The target was major royal jelly protein.

Target sequence: MTTFIKNIFVSLLLVTFLNSCKENTSATIPLENSQPADSLSQPVTQVASFTGQQVTGVTVSDDGRIFVNFPRWRKGVENSVIEIKADQSLKSYPNDSWNAWEIGQPTQQDQFVGVQSVIAFENELYIIDTRSVLFQEVLDAPRIYVFDLETDNLKKTYTLGTSSYFPDSYINDLRVDPIKNLIYLTDSGHAGLIVLDRETGASRRILNEHQSTKAEQSYLTFDNQKWKGTIHSDGIALDAINNRLYYHALTAYSLYSISTDDLLTKSEKAIEQSVVYEGKTAAPDGMILDSNGNLYFADLENNKIQYRKPDGTIHTLVEGDQVSWADTFSIYNNELYYTNSRINEATGDISDMTFTLNKTPLPGN

Starting minibinder sequence: SEPIEIVEEMIELVLKLLRQTKDGEVRKQLGQYLERLRKIRRKMRKNADNEEVLEELLDEGFDVMIEVAQMLEEHS

Folding the sequences together gives this model.
Amino acid sequence: MTTFIKNIFVSLLLVTFLNSCKENTSATIPLENSQPADSLSQPVTQVASFTGQQVTGVTVSDDGRIFVNFPRWRKGVENSVIEIKADQSLKSYPNDSWNAWEIGQPTQQDQFVGVQSVIAFENELYIIDTRSVLFQEVLDAPRIYVFDLETDNLKKTYTLGTSSYFPDSYINDLRVDPIKNLIYLTDSGHAGLIVLDRETGASRRILNEHQSTKAEQSYLTFDNQKWKGTIHSDGIALDAINNRLYYHALTAYSLYSISTDDLLTKSEKAIEQSVVYEGKTAAPDGMILDSNGNLYFADLENNKIQYRKPDGTIHTLVEGDQVSWADTFSIYNNELYYTNSRINEATGDISDMTFTLNKTPLPGN
Amino acid sequence: SEPIEIVEEMIELVLKLLRQTKDGEVRKQLGQYLERLRKIRRKMRKNADNEEVLEELLDEGFDVMIEVAQMLEEHS
């Protein structure tokens, strides 16, 4: 078939569907959960390690490029973002200049200050700069840098408007919705979510100080020792096909979701009334959905990585010494990549501590 | 390359269809077709210098779009 005929076919497909589309109401039937929670230990492969540099986030692009980030929770962070090359060399991303800012300097618009997360989506890399260092208030407006993965050039910057963040905000994670052309963000410092129009950059804060975005307690427990922390909405995962956004406060045991319909225009009351309690979980950090609807998250207190199947049953994927605060996840080539940020253990001088990026096969293989 | 760009257009068309339909079964199937097209695009990127492989993958992309059209007719 010639390219000309193929282009005509694609165009005709669009016109035909536009005239026949109509809205239908779908019912979601809760699954009966009778499955016992079980899993087989999966092999774990270490992808990289970092001594004296605390990694939190990881993302793997569609082409297999690996990016990790290091927040400025202390002085001496060498790079905010690096790429792990195929030959295992580490390269400052996108370059040294972007990573050269030091605590105490005036902030610059196009220079990383406090990077919490990296998210590859399609041919773009989204980098959350919290503008918060040393666990303190933001130095200026939080922002998301968007880099083009073909050129590694800055494509766009989303700077949050003053109505979308607070001095104590910590913009933690995001998911891109290509269907609605939106970005959803979590604020783990000041409880809430943010909805951002991907085209215009306009943003709206939702579920502000709502029960579903707030921490349930001011500590976690590791080996019978309390780790003090109050960390609000953190993990986020998007089912763009089914219009569901899953989110979770970190120091909490409750998974929630909302419909993504009309989030820029609905009343706050309507949004709050649409919150669904999805069930009890362990306390997690980041979350990710796979293409089968499995939701992956940590059990931080017990050094596990778990997944929740579409029927609501929870299973252990990995546990033990190779999991130590599994912070962020990425999926590539049927493998789950995760970082060990060791947050409960990083309470002082970290110069001799090793932090890791690991991977393990997805379940059902 | 031109074959990769054509598959990108197919992906954008399926995303547009997803934005415009509320039918849960139609959306589920469009999501499956979208994943098939993304897999084709990934293979094209890995074979960007192999013209014969790119043309075969482009033909696979058009086969997906034929299935999309058939599915939409069945639900119209």

All structures and binding effects described here were predicted, and none were measured.

What Leu17→Met/Gln20→Ala/Arg27→Leu in the binder did, basically, was sharply reduce predicted binding. Leu17 and Gln20, in helix 1, had rested against target Phe17 and Leu18. Arg27, in helix 2, had lain against target Ile241 and hydrogen-bonded to Asn243 and the backbone of Ala240 and Ile241. The mutant could not be placed reliably on the target, and the three effects could not be separated.

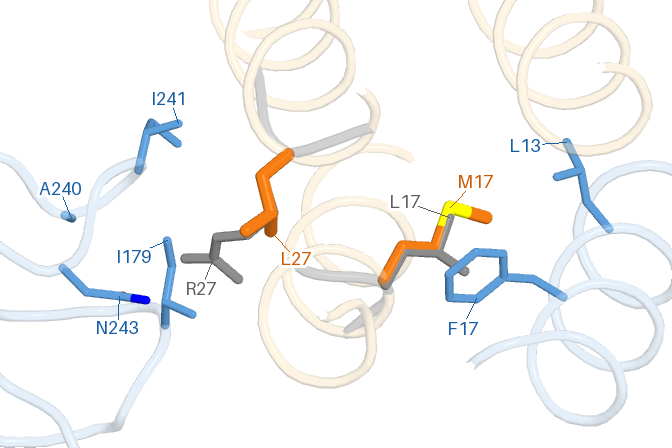
Arg27→Leu and Leu17→Met on the earlier pose near target Phe17, Ala240, Ile241 and Asn243, with old side chains gray, new ones orange and target residues blue. Dashes in these pictures mark polar contacts in a single prediction; a bond that most other predictions lack is treated as absent in the text.

Taken alone, Arg27→Leu in the starting binder greatly weakened predicted binding. Again no dependable pose emerged, so this mutation was enough to account for the previous loss. Leucine keeps a nonpolar surface but has no side-chain hydrogen-bond donors, which suggested that arginine's polar contacts mattered.

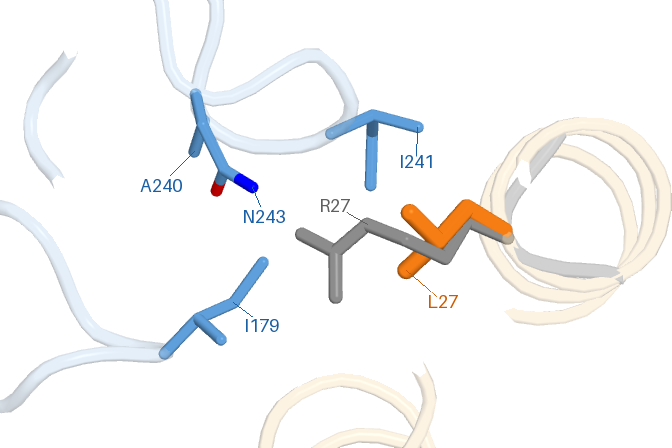
Arg27→Leu on the earlier pose, beside target Ala240, Ile241 and Asn243.

After Leu13→Glu/Leu15→Tyr/Arg42→Val, the binder showed a gain in predicted affinity, and this mutant became the running best. In helix 1, Tyr15 kept leucine's contact with target Pro178, reached Ile179 and hydrogen-bonded to Glu122. In helix 2, Val42 settled against target Asp62, which arginine had only grazed. Glu13 gave up contacts with target Val10 and Leu14, and binder Gln20, Lys22 and Leu72 also left the target's N-terminal stretch. Tyrosine's ring and hydroxyl plausibly suited a partly nonpolar, partly acidic patch, though the gain belonged to the three mutations together.

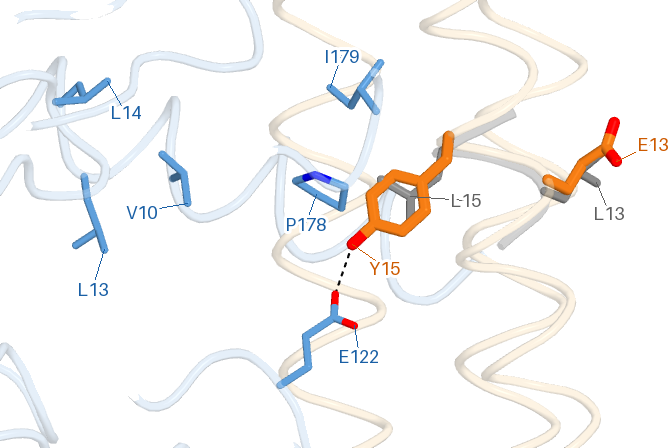
Leu15→Tyr and Leu13→Glu, with target Val10, Leu14, Glu122, Pro178 and Ile179.

The prediction for Glu13→Leu/Gln29→Phe/Val42→Lys was weaker binding, so it was not kept. In a shifted pose, Leu13 regained target Leu14, while Lys42 traded target Asp62 for Tyr332 and a hydrogen bond to Asn333. Position 29 found no lasting partner either way. Contacts were gained, so they did not readily explain the loss.

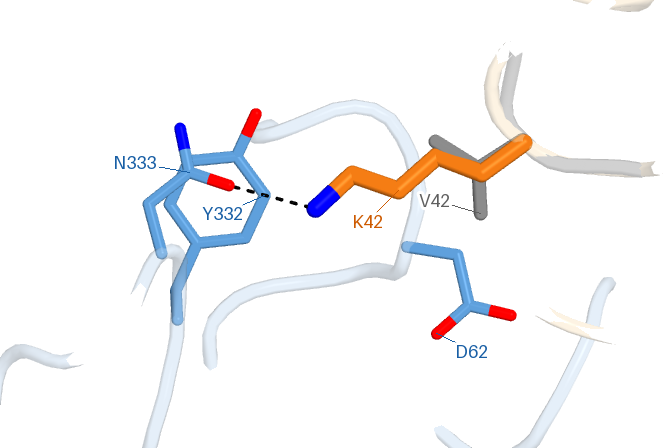
Val42→Lys near target Asp62, Tyr332 and Asn333, with the old binder overlaid on the new pose.

As for Ile6→Leu, it left predicted affinity about where it was, and the running best stood. The pose moved, but neither side chain at this helix 1 position held on to the target, consistent with a neutral exchange of similar residues.

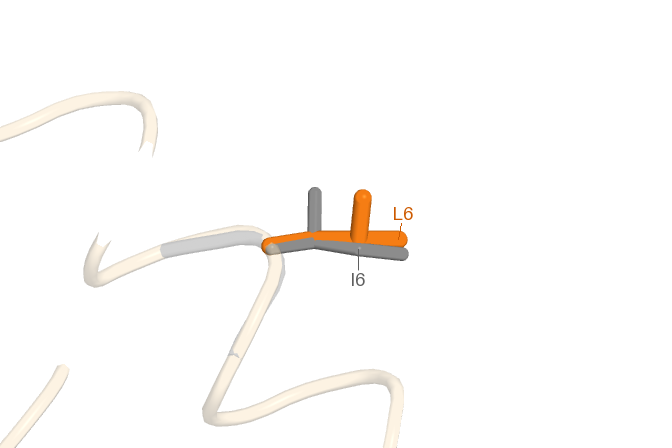
Ile6→Leu, with no target residue near enough to draw.

Modelling Leu18→Arg suggested much poorer binding. Binder Leu18, in helix 1, had nestled against target Ile179 and Ile241, and the mutant had no reliable pose. A charged group was probably a poor substitute beside two hydrophobic side chains, where it would lose water without gaining a partner.

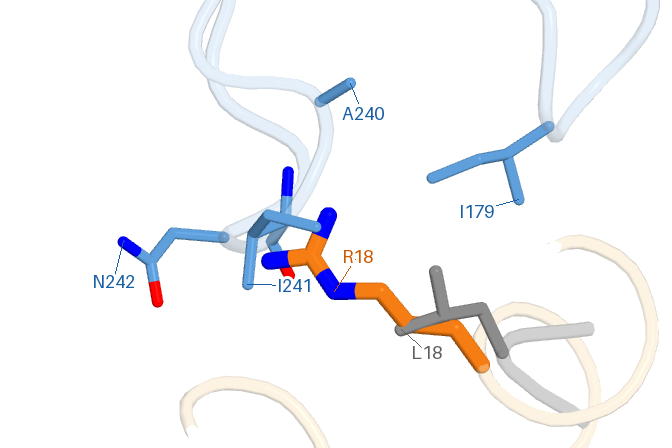
Leu18→Arg on the earlier pose, beside target Ile179 and Ile241.

What Tyr15→Glu did was cut predicted binding severely. Tyrosine's hydrogen bond to target Glu122 and its contacts with Pro178 and Ile179 gave way to a negative charge close to Glu122. The binder shifted, and its Arg19 lost a hydrogen bond to the backbone of target Pro178. Repulsion and the missing ring probably both contributed.

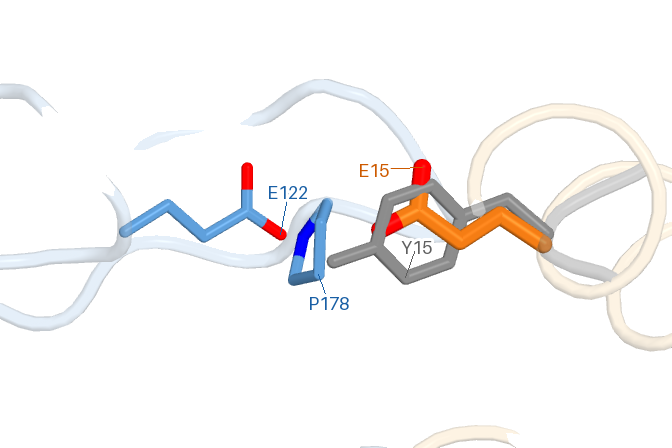
Tyr15→Glu near target Glu122 and Pro178, shown in the new pose.

Within helix 2, Arg27→Pro/Arg38→Leu/Arg45→Trp greatly weakened predicted binding. Besides the hydrogen bonds of Arg27, it removed Arg38's salt bridge with target Glu122 and Arg45's links to target Asn123 and Glu150. No trustworthy pose remained. Losing positive charge opposite an acidic surface was a likely cause, and proline can also disrupt a helix, but the individual costs were not resolved.

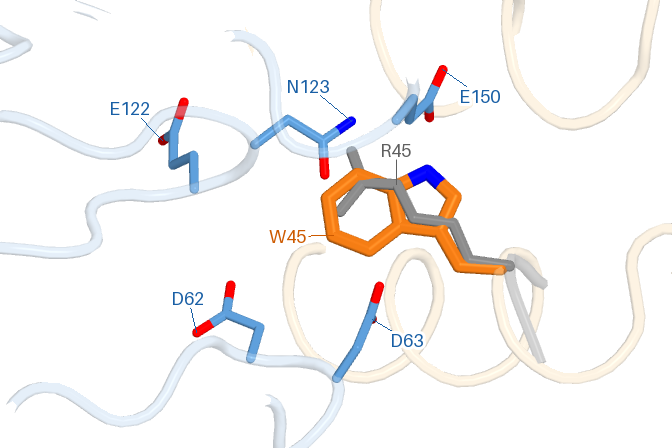
Arg45→Trp on the earlier pose, near target Asp62, Asp63, Glu122, Asn123 and Glu150.

After Arg41→Tyr, the binder showed a large loss in predicted affinity relative to the running best. Arg41, in helix 2, had formed a salt bridge with target Glu122, and the mutant's placement was uncertain. Although tyrosine served that same glutamate from position 15, position 41 seemed to need arginine's charge or flexible reach.

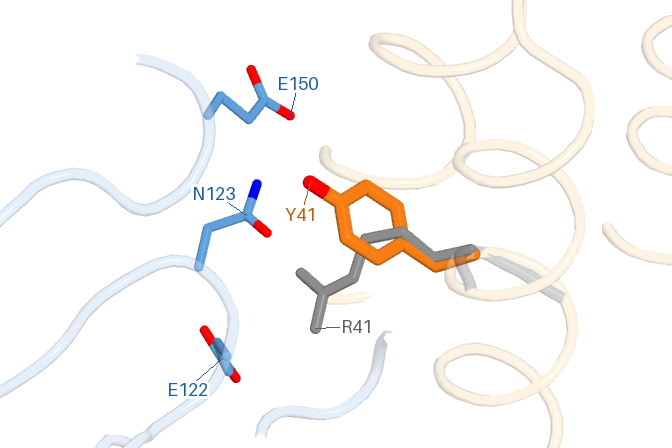
Arg41→Tyr on the earlier pose, near target Glu122, Asn123 and Glu150.

Gly31→Ile was predicted to weaken binding. This helix 2 glycine had only brushed target Ile241. Isoleucine made fuller contact, but the pose shifted, and binder Leu18 and Arg27 both lost their packing against Ile241. The added bulk appeared to displace neighbours that had used that surface better.

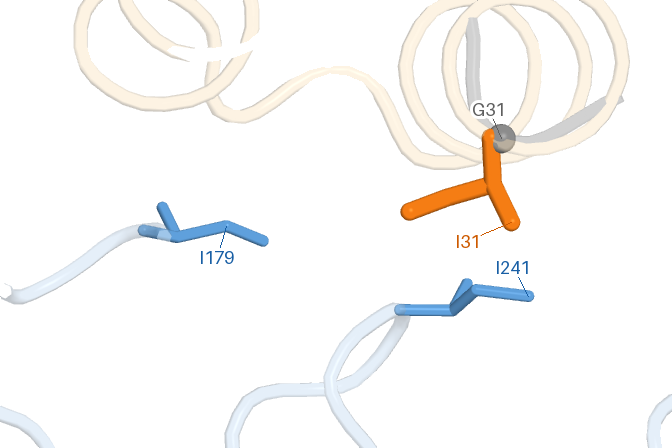
Gly31→Ile beside target Ile179 and Ile241, shown in the new pose.

As for Arg45→Glu, it lowered predicted affinity steeply. Arg45 had lain against target Asn123, hydrogen-bonded to it and paired with Glu150, whereas the mutant yielded no convincing pose. Reversing the charge probably turned attraction to this acidic region into repulsion.

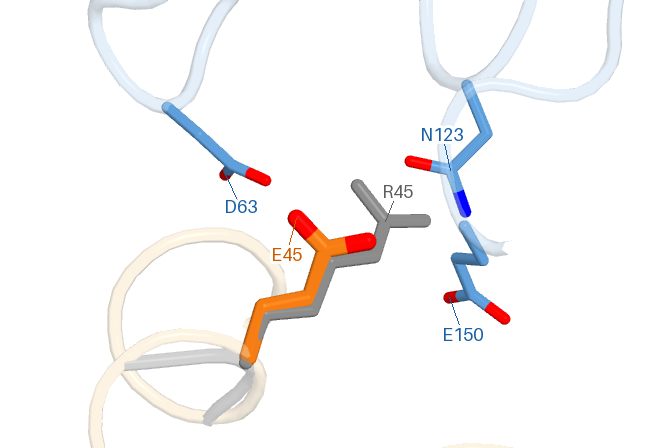
Arg45→Glu on the earlier pose, near target Asp63, Asn123 and Glu150.

Modelling Ile4→Arg suggested better binding, and the mutation joined the running best. Ile4, near the start of helix 1, had made no stable contact, while arginine formed a salt bridge with target Glu150. The pose adjusted, and binder Lys46 came against target Asp63. A long, positive side chain apparently let an idle position reach the acidic surface.

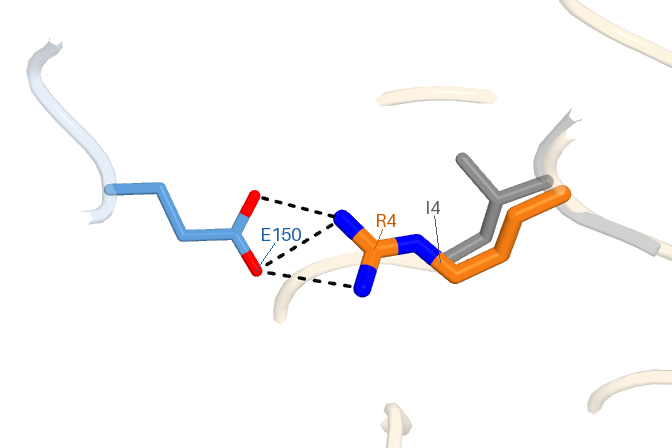
Ile4→Arg and target Glu150, with the old binder overlaid on the new pose.

What Arg27→Gly did, in short, was greatly reduce predicted binding. In a shifted pose, glycine only skimmed target Ile241, and the hydrogen bonds to Ala240, Ile241 and Asn243 were gone. Since leucine had also fared badly here, the likely common cause was the loss of arginine's hydrogen-bonding tip.

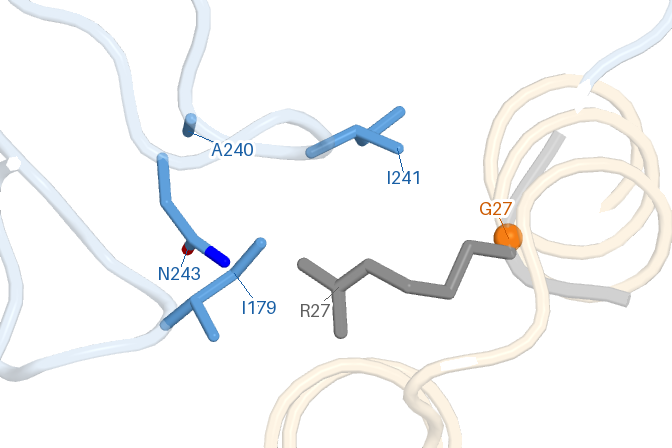
Arg27→Gly, with target Ile179, Ala240, Ile241 and Asn243.

Made together, Tyr15→Trp/Ala69→Met/Ser76→Arg weakened predicted binding by a wide margin. Tryptophan lay against target Pro178 and Ile179 but lacked tyrosine's hydrogen bond to Glu122. Positions 69, in helix 3, and 76, at the binder's end, lost faint contacts with target Leu13 and Leu18. As the pose moved, binder Glu8 gained a hydrogen bond to target Asn123, while Arg41 and Lys46 lost packing against target Glu122 and Asp63. The missing hydroxyl may have mattered, but Tyr15→Trp was not tested alone.

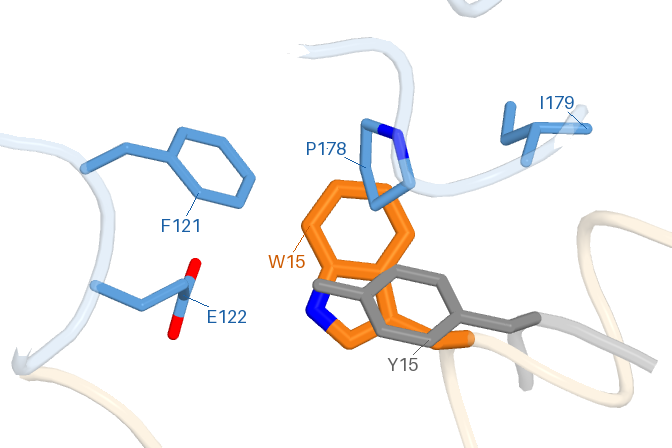
Tyr15→Trp, with target Phe121, Glu122, Pro178 and Ile179.

After Glu9→Asn/Arg27→Tyr/Val42→His, predicted affinity fell far below that of the running best. Glu9, in helix 1, had lacked a regular partner, Val42 had sat against target Asp62 and Asp63, and Arg27 had held its usual hydrogen bonds. The mutant could not be positioned with confidence. Given the single mutants at position 27, losing that arginine was the leading suspect.

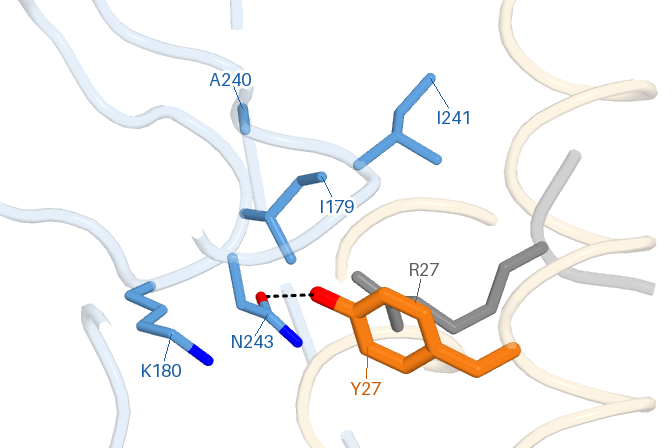
Arg27→Tyr, with target Ile179, Lys180, Ala240, Ile241 and Asn243.

The prediction for Thr21→Ile was stronger binding, and this mutant became the running best. Position 21 lay in the loop between helices 1 and 2, where neither residue kept contact with the target. The pose shifted, but the contacts did not explain the gain.

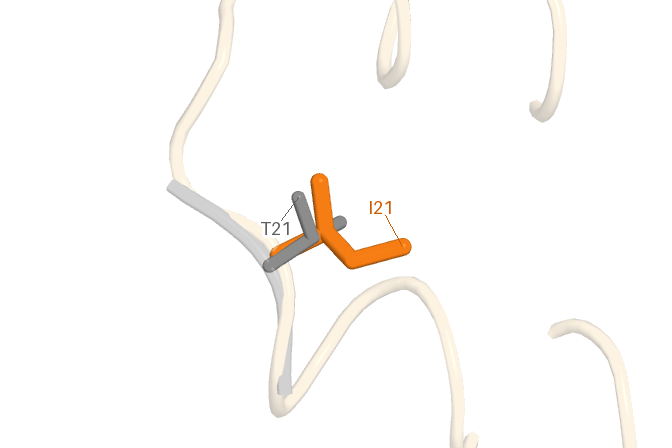
Thr21→Ile, with no target residue close enough to show.

The best design overall carried Ile4→Arg/Leu13→Glu/Leu15→Tyr/Thr21→Ile/Arg42→Val. It was predicted to bind far better than the starting design, and its interface was modelled with confidence.

Final sequence: SEPREIVEEMIEEVYKLLRQIKDGEVRKQLGQYLERLRKIRVKMRKNADNEEVLEELLDEGFDVMIEVAQMLEEHS

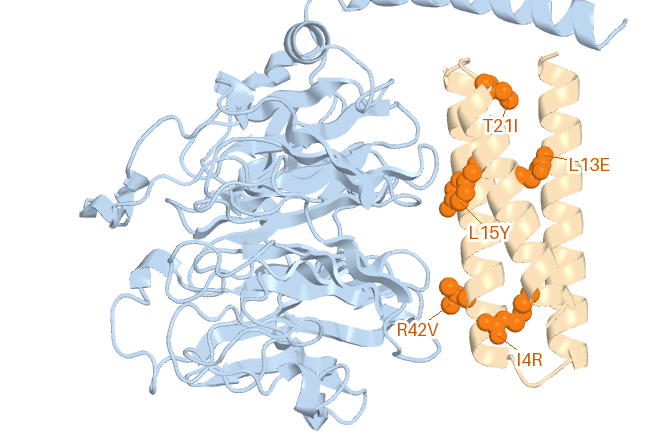
The final complex, with the target pale blue, the binder pale orange and side chains that differ from the start as orange spheres.

The predictions favored a binder that met the target's acidic loops with positive charge from helices 1 and 2. Binder Arg4 paired with target Glu150, Arg38 and Arg41 with Glu122, and Arg45 with Asp63 and Asn123. Beside them, binder Val42 rested on target Asp62 and Asp63, and Lys46 on Asp63. Around target Pro178, Ile179 and Ile241, the predictions favored nonpolar contact combined with hydrogen bonds: leucine at binder position 18, tyrosine at 15 reaching target Glu122, and arginines at 19 and 27 bonding to the target's backbone. Every mutant that replaced Arg27 fared far worse. Isoleucine was preferred to threonine at binder position 21, for reasons that remained unclear.

The changes to avoid in the binder, by these predictions, were acidic residues at 15 or 45, a charged residue at 18, added bulk at 31, and the loss of arginine at 27 or 41.